# Refining a nanobody against an HPt domain protein

The target is an HPt domain-containing protein from a Candidatus Rokubacteria bacterium, and the sequence shown may be just one domain of it. The binding site is largely helical, with hydrophobic side chains lying among charged ones.

Target sequence: MAEQDVDGECPIDLESAREYAGDDEALLCELFAVFLREARGHVTALRDAFRAGRAGDVMDLAHTLKGSLRLLGAPATALLAEQLEIGGRSSQLEGLGPVVEQFDREMARLFQWVETRLTTPAPGKTIAPETA

Starting nanobody: QVQLQESGGGLVQAGGSLRLSCAASGSIFIIYIVDWDRQAPGKQRELVATIFIGGGTYYADSVKGRFTISRDNAKNTVYLQMNSLKPEDTAVYYCNALIIPDEKRIKLYWGQGTQVTVSS

All structures and outcomes here are computed predictions, untested by experiment. Residues are numbered sequentially along each chain, without an antibody numbering scheme.

At the start, the binder's Tyr32, Ile33, Phe52 and Ile53, in CDR1 and CDR2, cover a target patch that includes Tyr20, Leu27, Leu31 and Leu71. Binder Asp35 and Thr50 hold target Arg70, while CDR3 reaches target Val34, Glu38 and the helix around His63. Each step mutates the best design so far, called the baseline.

## Step 1: Positions 35 and 106

Mutating aspartate 35 to tryptophan and isoleucine 106 to phenylalanine sharply reduces predicted binding. In the baseline, Asp35 forms a salt bridge with target Arg70, and Ile106 rests against target Val34. The variant cannot be placed reliably on the target. Losing the charge pair or adding bulk could be responsible, but the two mutations cannot be judged separately. Both are dropped.

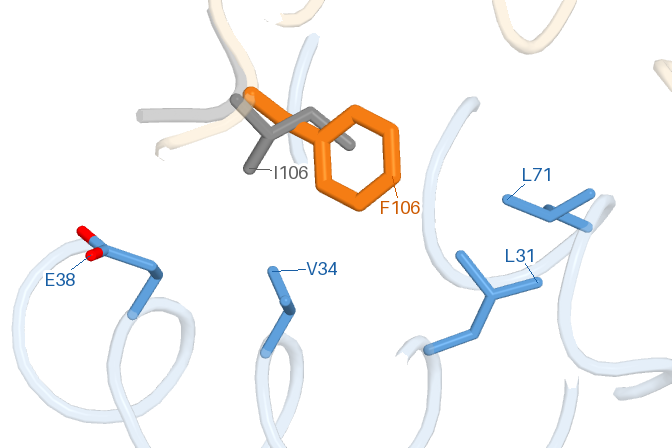
Isoleucine 106 to phenylalanine, overlaid on the baseline pose, with the old side chain gray, the new one orange and target Leu31, Val34, Glu38 and Leu71 blue. Each close-up shows one of several predicted models, with close polar atoms joined by dashes; the description keeps to bonds found in a majority of the models.

## Step 2: Position 53

With isoleucine 53 to leucine, the design is far less likely to bind, by the model. Ile53 leans on target Leu27, whereas the variant has no dependable modelled position. Both side chains are hydrophobic and equal in size, so branching may matter, although the contacts do not show why. Isoleucine stays.

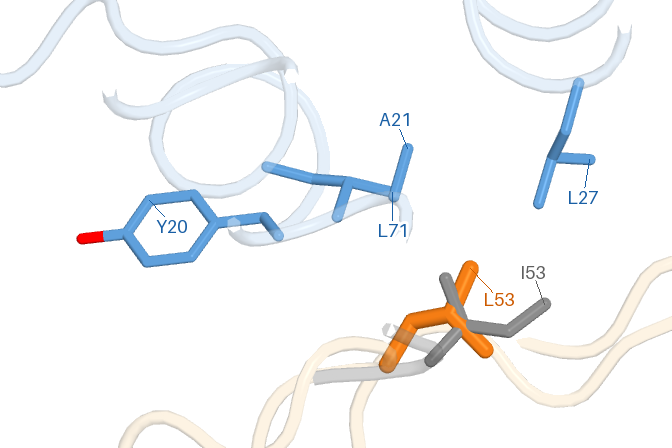
Isoleucine 53 to leucine, with target Tyr20, Ala21, Leu27 and Leu71.

## Step 3: Position 54

Glycine 54 to glutamate underperforms badly in silico. Gly54 makes a backbone-to-backbone hydrogen bond with target Tyr20, and without it no convincing complex emerges. Glycine permits close approaches and backbone angles that other residues resist, and this loop may depend on that freedom. The baseline is retained.

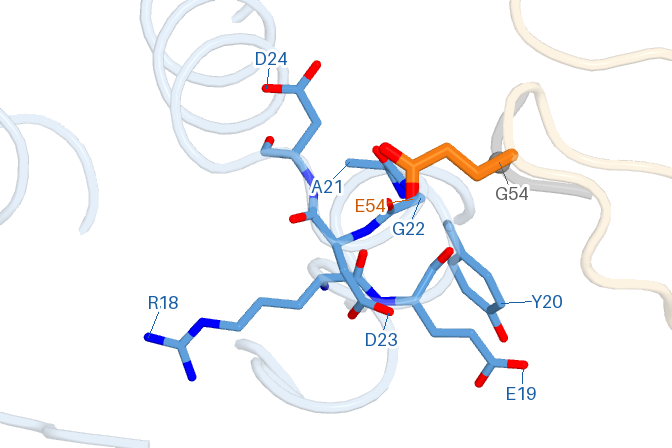
Glycine 54 to glutamate, overlaid on the baseline pose beside target Arg18 through Asp24.

## Step 4: Position 56

Glycine 56 to threonine improves predicted binding. This CDR2 glycine has no consistent contact with the target, but threonine hydrogen-bonds to target Glu19 and lies against Tyr20. The gain plausibly comes from a compact side chain reaching surface that glycine cannot. Thr56 joins the baseline.

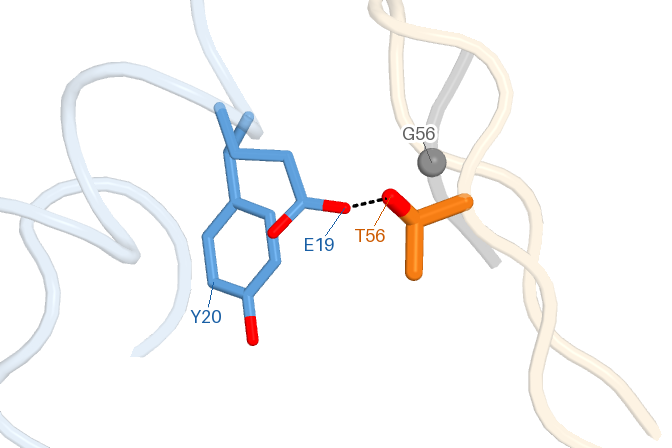
Glycine 56 to threonine, with target Glu19 and Tyr20.

## Step 5: Positions 54 and 98

Glycine 54 to serine, combined with leucine 98 to phenylalanine, makes binding much less likely in the model. The baseline has the Gly54 backbone bond to target Tyr20, and its Leu98 sits over target Gly67. The variant's placement is uncertain. Either enlargement could crowd a close contact, and neither is kept.

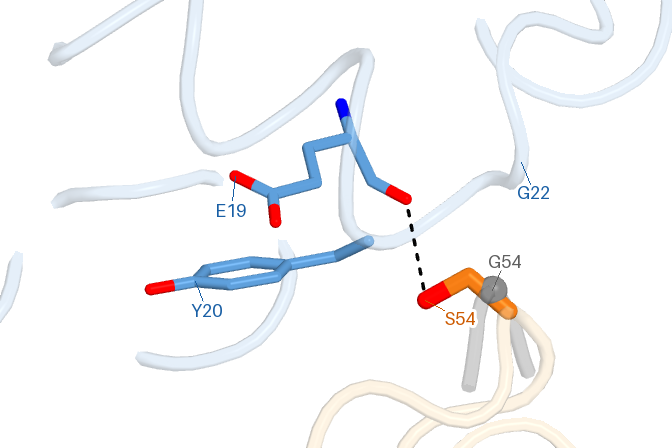
Glycine 54 to serine, with target Glu19, Tyr20 and Gly22.

## Step 6: Position 108

Leucine 108 to aspartate outperforms the baseline in silico. Leu108, in CDR3, now touches only target His63, while aspartate meets both His63 and Thr64. Elsewhere, binder Asn96 settles against target His63, and binder Lys104 gains a salt bridge with target Glu30. A smaller, polar residue may suit these polar neighbours better. Asp108 is carried forward.

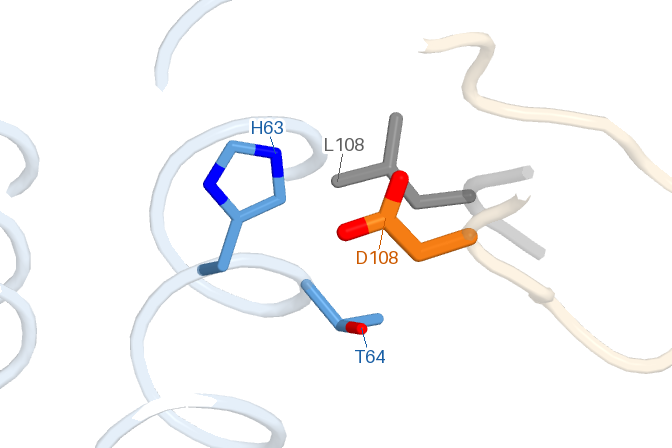
Leucine 108 to aspartate, with target His63 and Thr64.

## Step 7: Position 98

After mutation of leucine 98 to arginine, predicted binding falls steeply. Leucine covers target Gly67, where the lack of a side chain exposes the helix backbone. The model finds no trustworthy arrangement for the variant, perhaps because a long, charged side chain fits this space poorly. Leu98 remains.

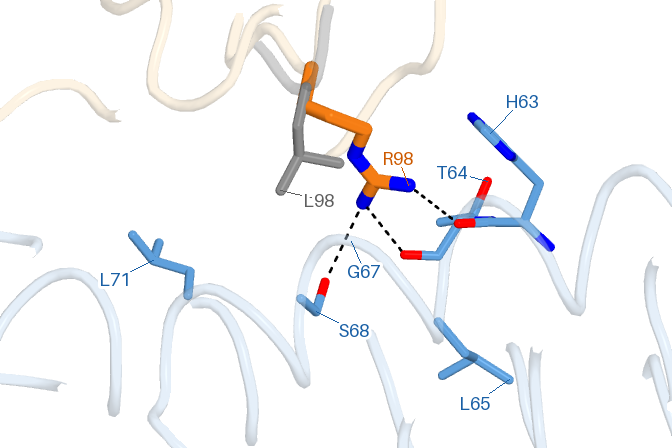
Leucine 98 to arginine, with target His63, Thr64, Gly67, Ser68 and Leu71.

## Step 8: Position 54

Glycine 54 to asparagine greatly reduces predicted binding. The complex is too uncertain to show whether the backbone bond to target Tyr20 survives. Asparagine often substitutes for glycine in turns, so this result suggests that room for a side chain may be the limitation. Glycine is kept.

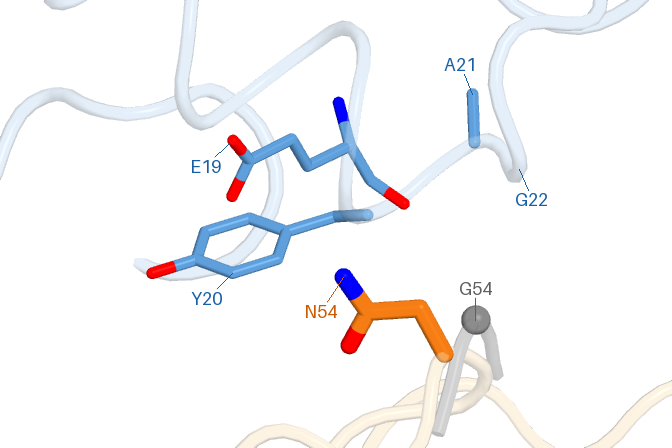
Glycine 54 to asparagine, with target Glu19 through Gly22.

## Step 9: Position 100

With isoleucine 100 to arginine, the nanobody is more likely to bind, by the model. Arginine preserves isoleucine's contact with target Val34 and adds packing and a salt bridge with target Glu30. That pairing appears to outweigh the like charge of nearby target Arg37.

Binder Lys104 gives up its own bridge to Glu30, binder Arg105 loses its packing against target Glu38, and the backbone of binder Asp108 gains a hydrogen bond to target Thr64. Arg100 enters the baseline.

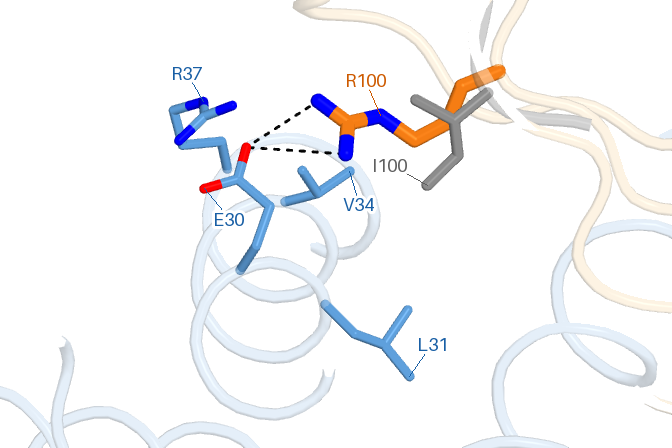
Isoleucine 100 to arginine, with target Glu30, Leu31, Val34 and Arg37.

## Step 10: Positions 52 and 56

Phenylalanine 52 to leucine, together with threonine 56 to arginine, underperforms by a wide margin in silico. Both original residues touch target Tyr20, with Phe52 also reaching Leu71 and Thr56 bonding to Glu19. No reliable complex is obtained, and this step alone cannot assign the loss to either mutation. Both are discarded.

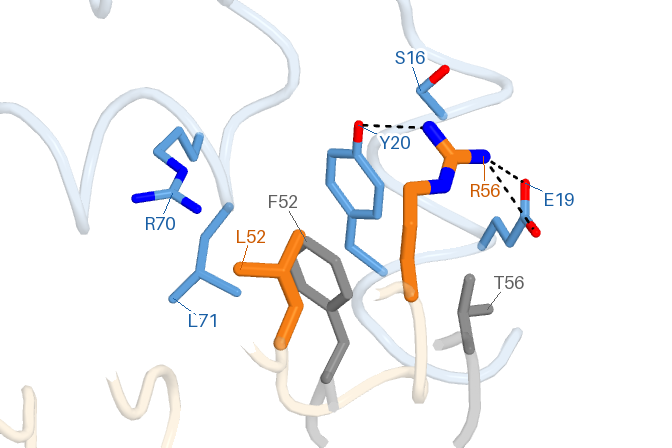
Threonine 56 to arginine and phenylalanine 52 to leucine, with target Glu19, Tyr20, Arg70 and Leu71.

## Step 11: Position 98

Leucine 98 to tyrosine reduces predicted binding. Tyrosine still covers target Gly67, adds contact with Thr64, and hydrogen-bonds to His63 and to the backbones of His63 and Gly67. However, binder Asp108 loses its hydrogen bond to target His63 and trades its backbone bond to Thr64 for a side-chain one, while binder Ile106 leaves target Glu38. The larger ring seems to gain contacts at its neighbours' expense, and leucine stays.

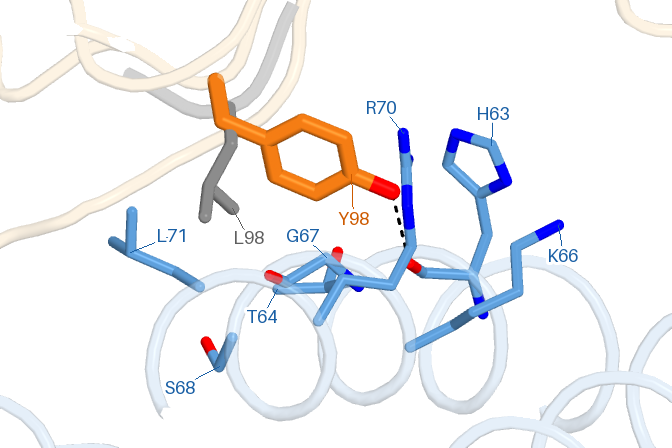
Leucine 98 to tyrosine, with target His63, Thr64, Gly67 and their neighbours.

## Step 12: Position 32

Tyrosine 32 to aspartate leaves the design far less likely to bind, by the model. The CDR1 tyrosine lies against target Leu31 and Leu71, and the variant finds no well-defined fit. A short, charged side chain is presumably a poor partner for these leucines. The mutation is rejected.

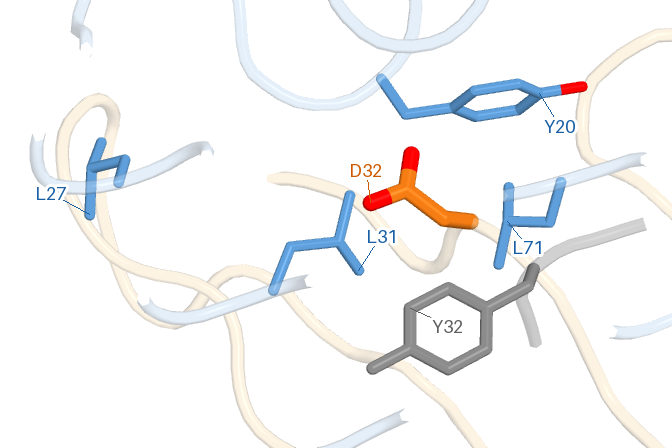
Tyrosine 32 to aspartate, with target Tyr20, Leu27, Leu31 and Leu71.

## Step 13: Position 52

Phenylalanine 52 to leucine, now alone, strongly reduces predicted binding. The ring spans target Tyr20 and Leu71, and without it the model again cannot settle on a complex. Aromatic shape or area probably matters beyond simple hydrophobicity. This mutation suffices to explain step 10, leaving the effect of Arg56 unknown. Phe52 is retained.

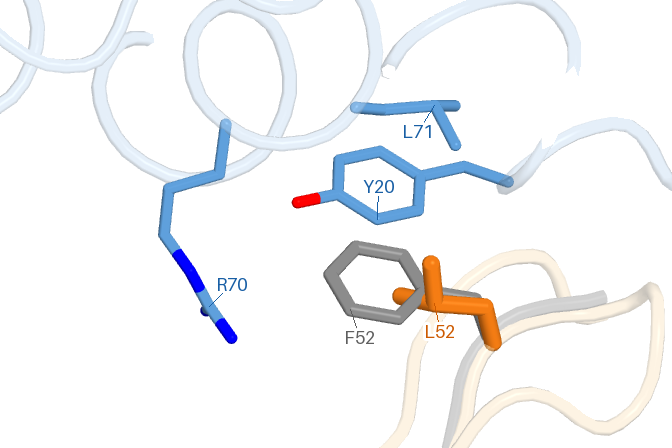
Phenylalanine 52 to leucine, overlaid on the baseline pose, with target Tyr20, Arg70 and Leu71.

## Step 14: Position 104

Lysine 104 to alanine underperforms in silico. Lysine only grazes target Arg37 and Glu38, and alanine makes no lasting contact. Binder Ile106 gains a backbone hydrogen bond to target Glu38, and binder Arg45 no longer sits near the like charge of target Arg89. These changes do not explain the decline. Lys104 stays.

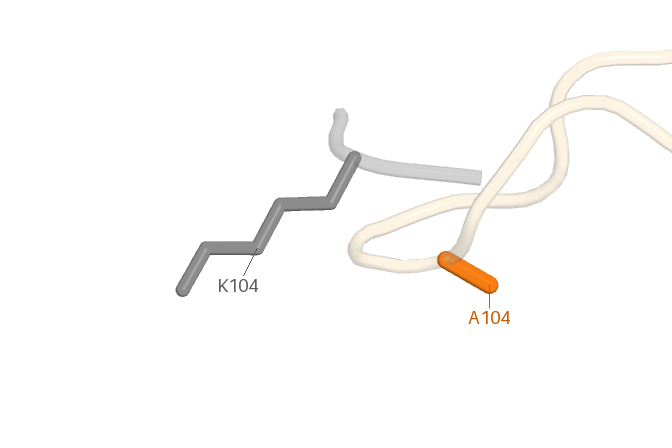
Lysine 104 to alanine, with the baseline overlaid on the new pose and no target residue close enough to draw.

## Step 15: Positions 33 and 108

When isoleucine 33 to threonine accompanies aspartate 108 to serine, predicted binding is improved. Ile33 presses against target Gly67, Arg70 and Leu71, whereas threonine merely brushes the last two. Ser108 lacks aspartate's hydrogen bond to target His63 but keeps the packing against His63 and Thr64 and the backbone bond to Thr64. Binder Arg105 again rests on target Glu38.

Smaller side chains may let the surfaces settle together, but neither mutation can be credited alone. Both pass into the baseline.

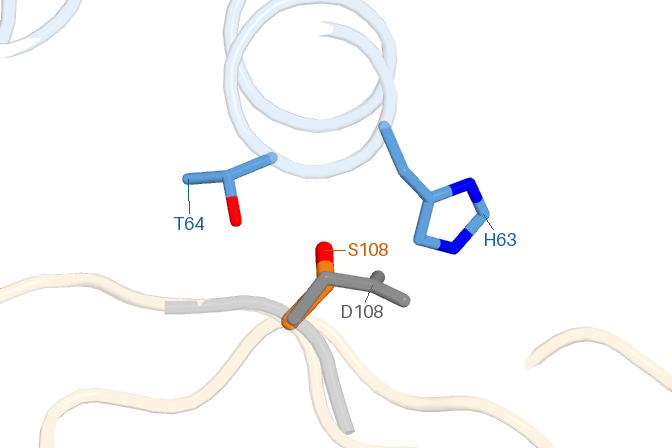
Aspartate 108 to serine, with target His63 and Thr64.

## Step 16: Position 106

Isoleucine 106 to tyrosine leaves predicted binding essentially unchanged. Tyrosine keeps the contacts with target Val34 and Glu38, extends to His42, Thr64 and Ser68, and hydrogen-bonds to Ser68. Binder Thr56 and Leu98 also gain packing, but binder Arg100 loses touch with target Val34. The wider footprint brings no clear advantage, so Ile106 remains.

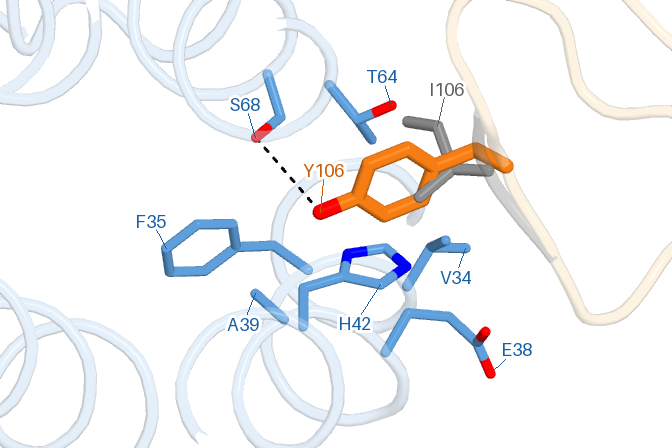
Isoleucine 106 to tyrosine, with target Val34, Glu38, His42, Thr64 and Ser68.

## Step 17: Position 105

With arginine 105 to glutamate, the design is about as likely to bind as before, by the model. Arginine lies against target Glu38, which glutamate scarcely reaches, and binder Asn96 loses its packing against target His63. Tolerance of a charge reversal suggests that this side chain contributes little. The baseline keeps arginine.

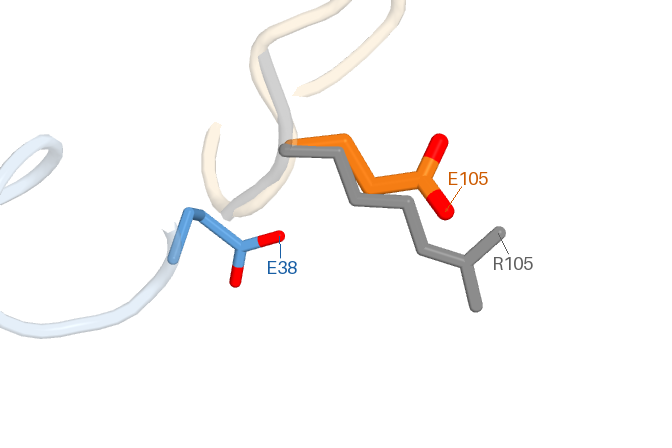
Arginine 105 to glutamate, with target Glu38.

## Step 18: Position 56

Threonine 56 to valine performs on a par with the baseline in silico. Valine loses the hydrogen bond to target Glu19 but nestles against both Glu19 and Tyr20. Because the two side chains are similar in shape, the gain in step 4 probably owes more to filling space than to the hydroxyl group. Thr56 is kept.

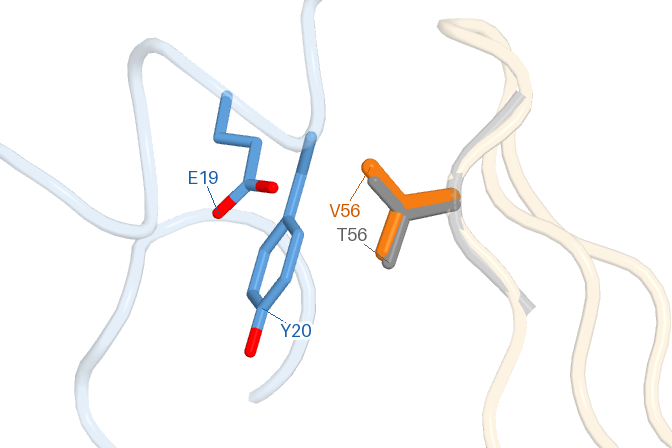
Threonine 56 to valine, with target Glu19 and Tyr20.

## The final design

The best design is the baseline set in step 15. It carries isoleucine 33 to threonine, glycine 56 to threonine, isoleucine 100 to arginine and leucine 108 to serine. It far outperforms the starting nanobody in silico, and its interface is predicted with confidence.

Final sequence: QVQLQESGGGLVQAGGSLRLSCAASGSIFIIYTVDWDRQAPGKQRELVATIFIGGTTYYADSVKGRFTISRDNAKNTVYLQMNSLKPEDTAVYYCNALIRPDEKRIKSYWGQGTQVTVSS

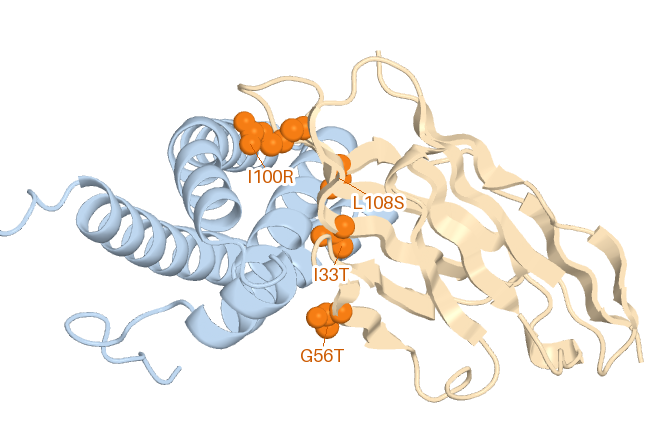
The final complex, with the target pale blue, the binder pale orange and side chains that differ from the start as orange spheres.

## What this target wants from a binder

The predictions favor aromatic residues at binder positions 32 and 52, and isoleucine at 53, against the target patch of Tyr20, Leu27, Leu31 and Leu71. Beside target Tyr20, they favor glycine at binder position 54 and a compact, branched threonine or valine at 56. Binder Asp35 and Thr50 remain the polar partners of target Arg70, although neither is varied alone.

In CDR3, the model prefers leucine at 98 over target Gly67, arginine at 100 near target Glu30, and a small polar residue at 108 against target His63 and Thr64. Serine there is supported only together with binder Thr33. Lysine is preferred to alanine at 104 for unclear reasons, while 105 tolerates glutamate and 106 tolerates tyrosine.

The predictions argue against adding a side chain at binder position 54, enlarging 98, placing aspartate at 32, or treating leucine as a safe substitute at 52 or 53.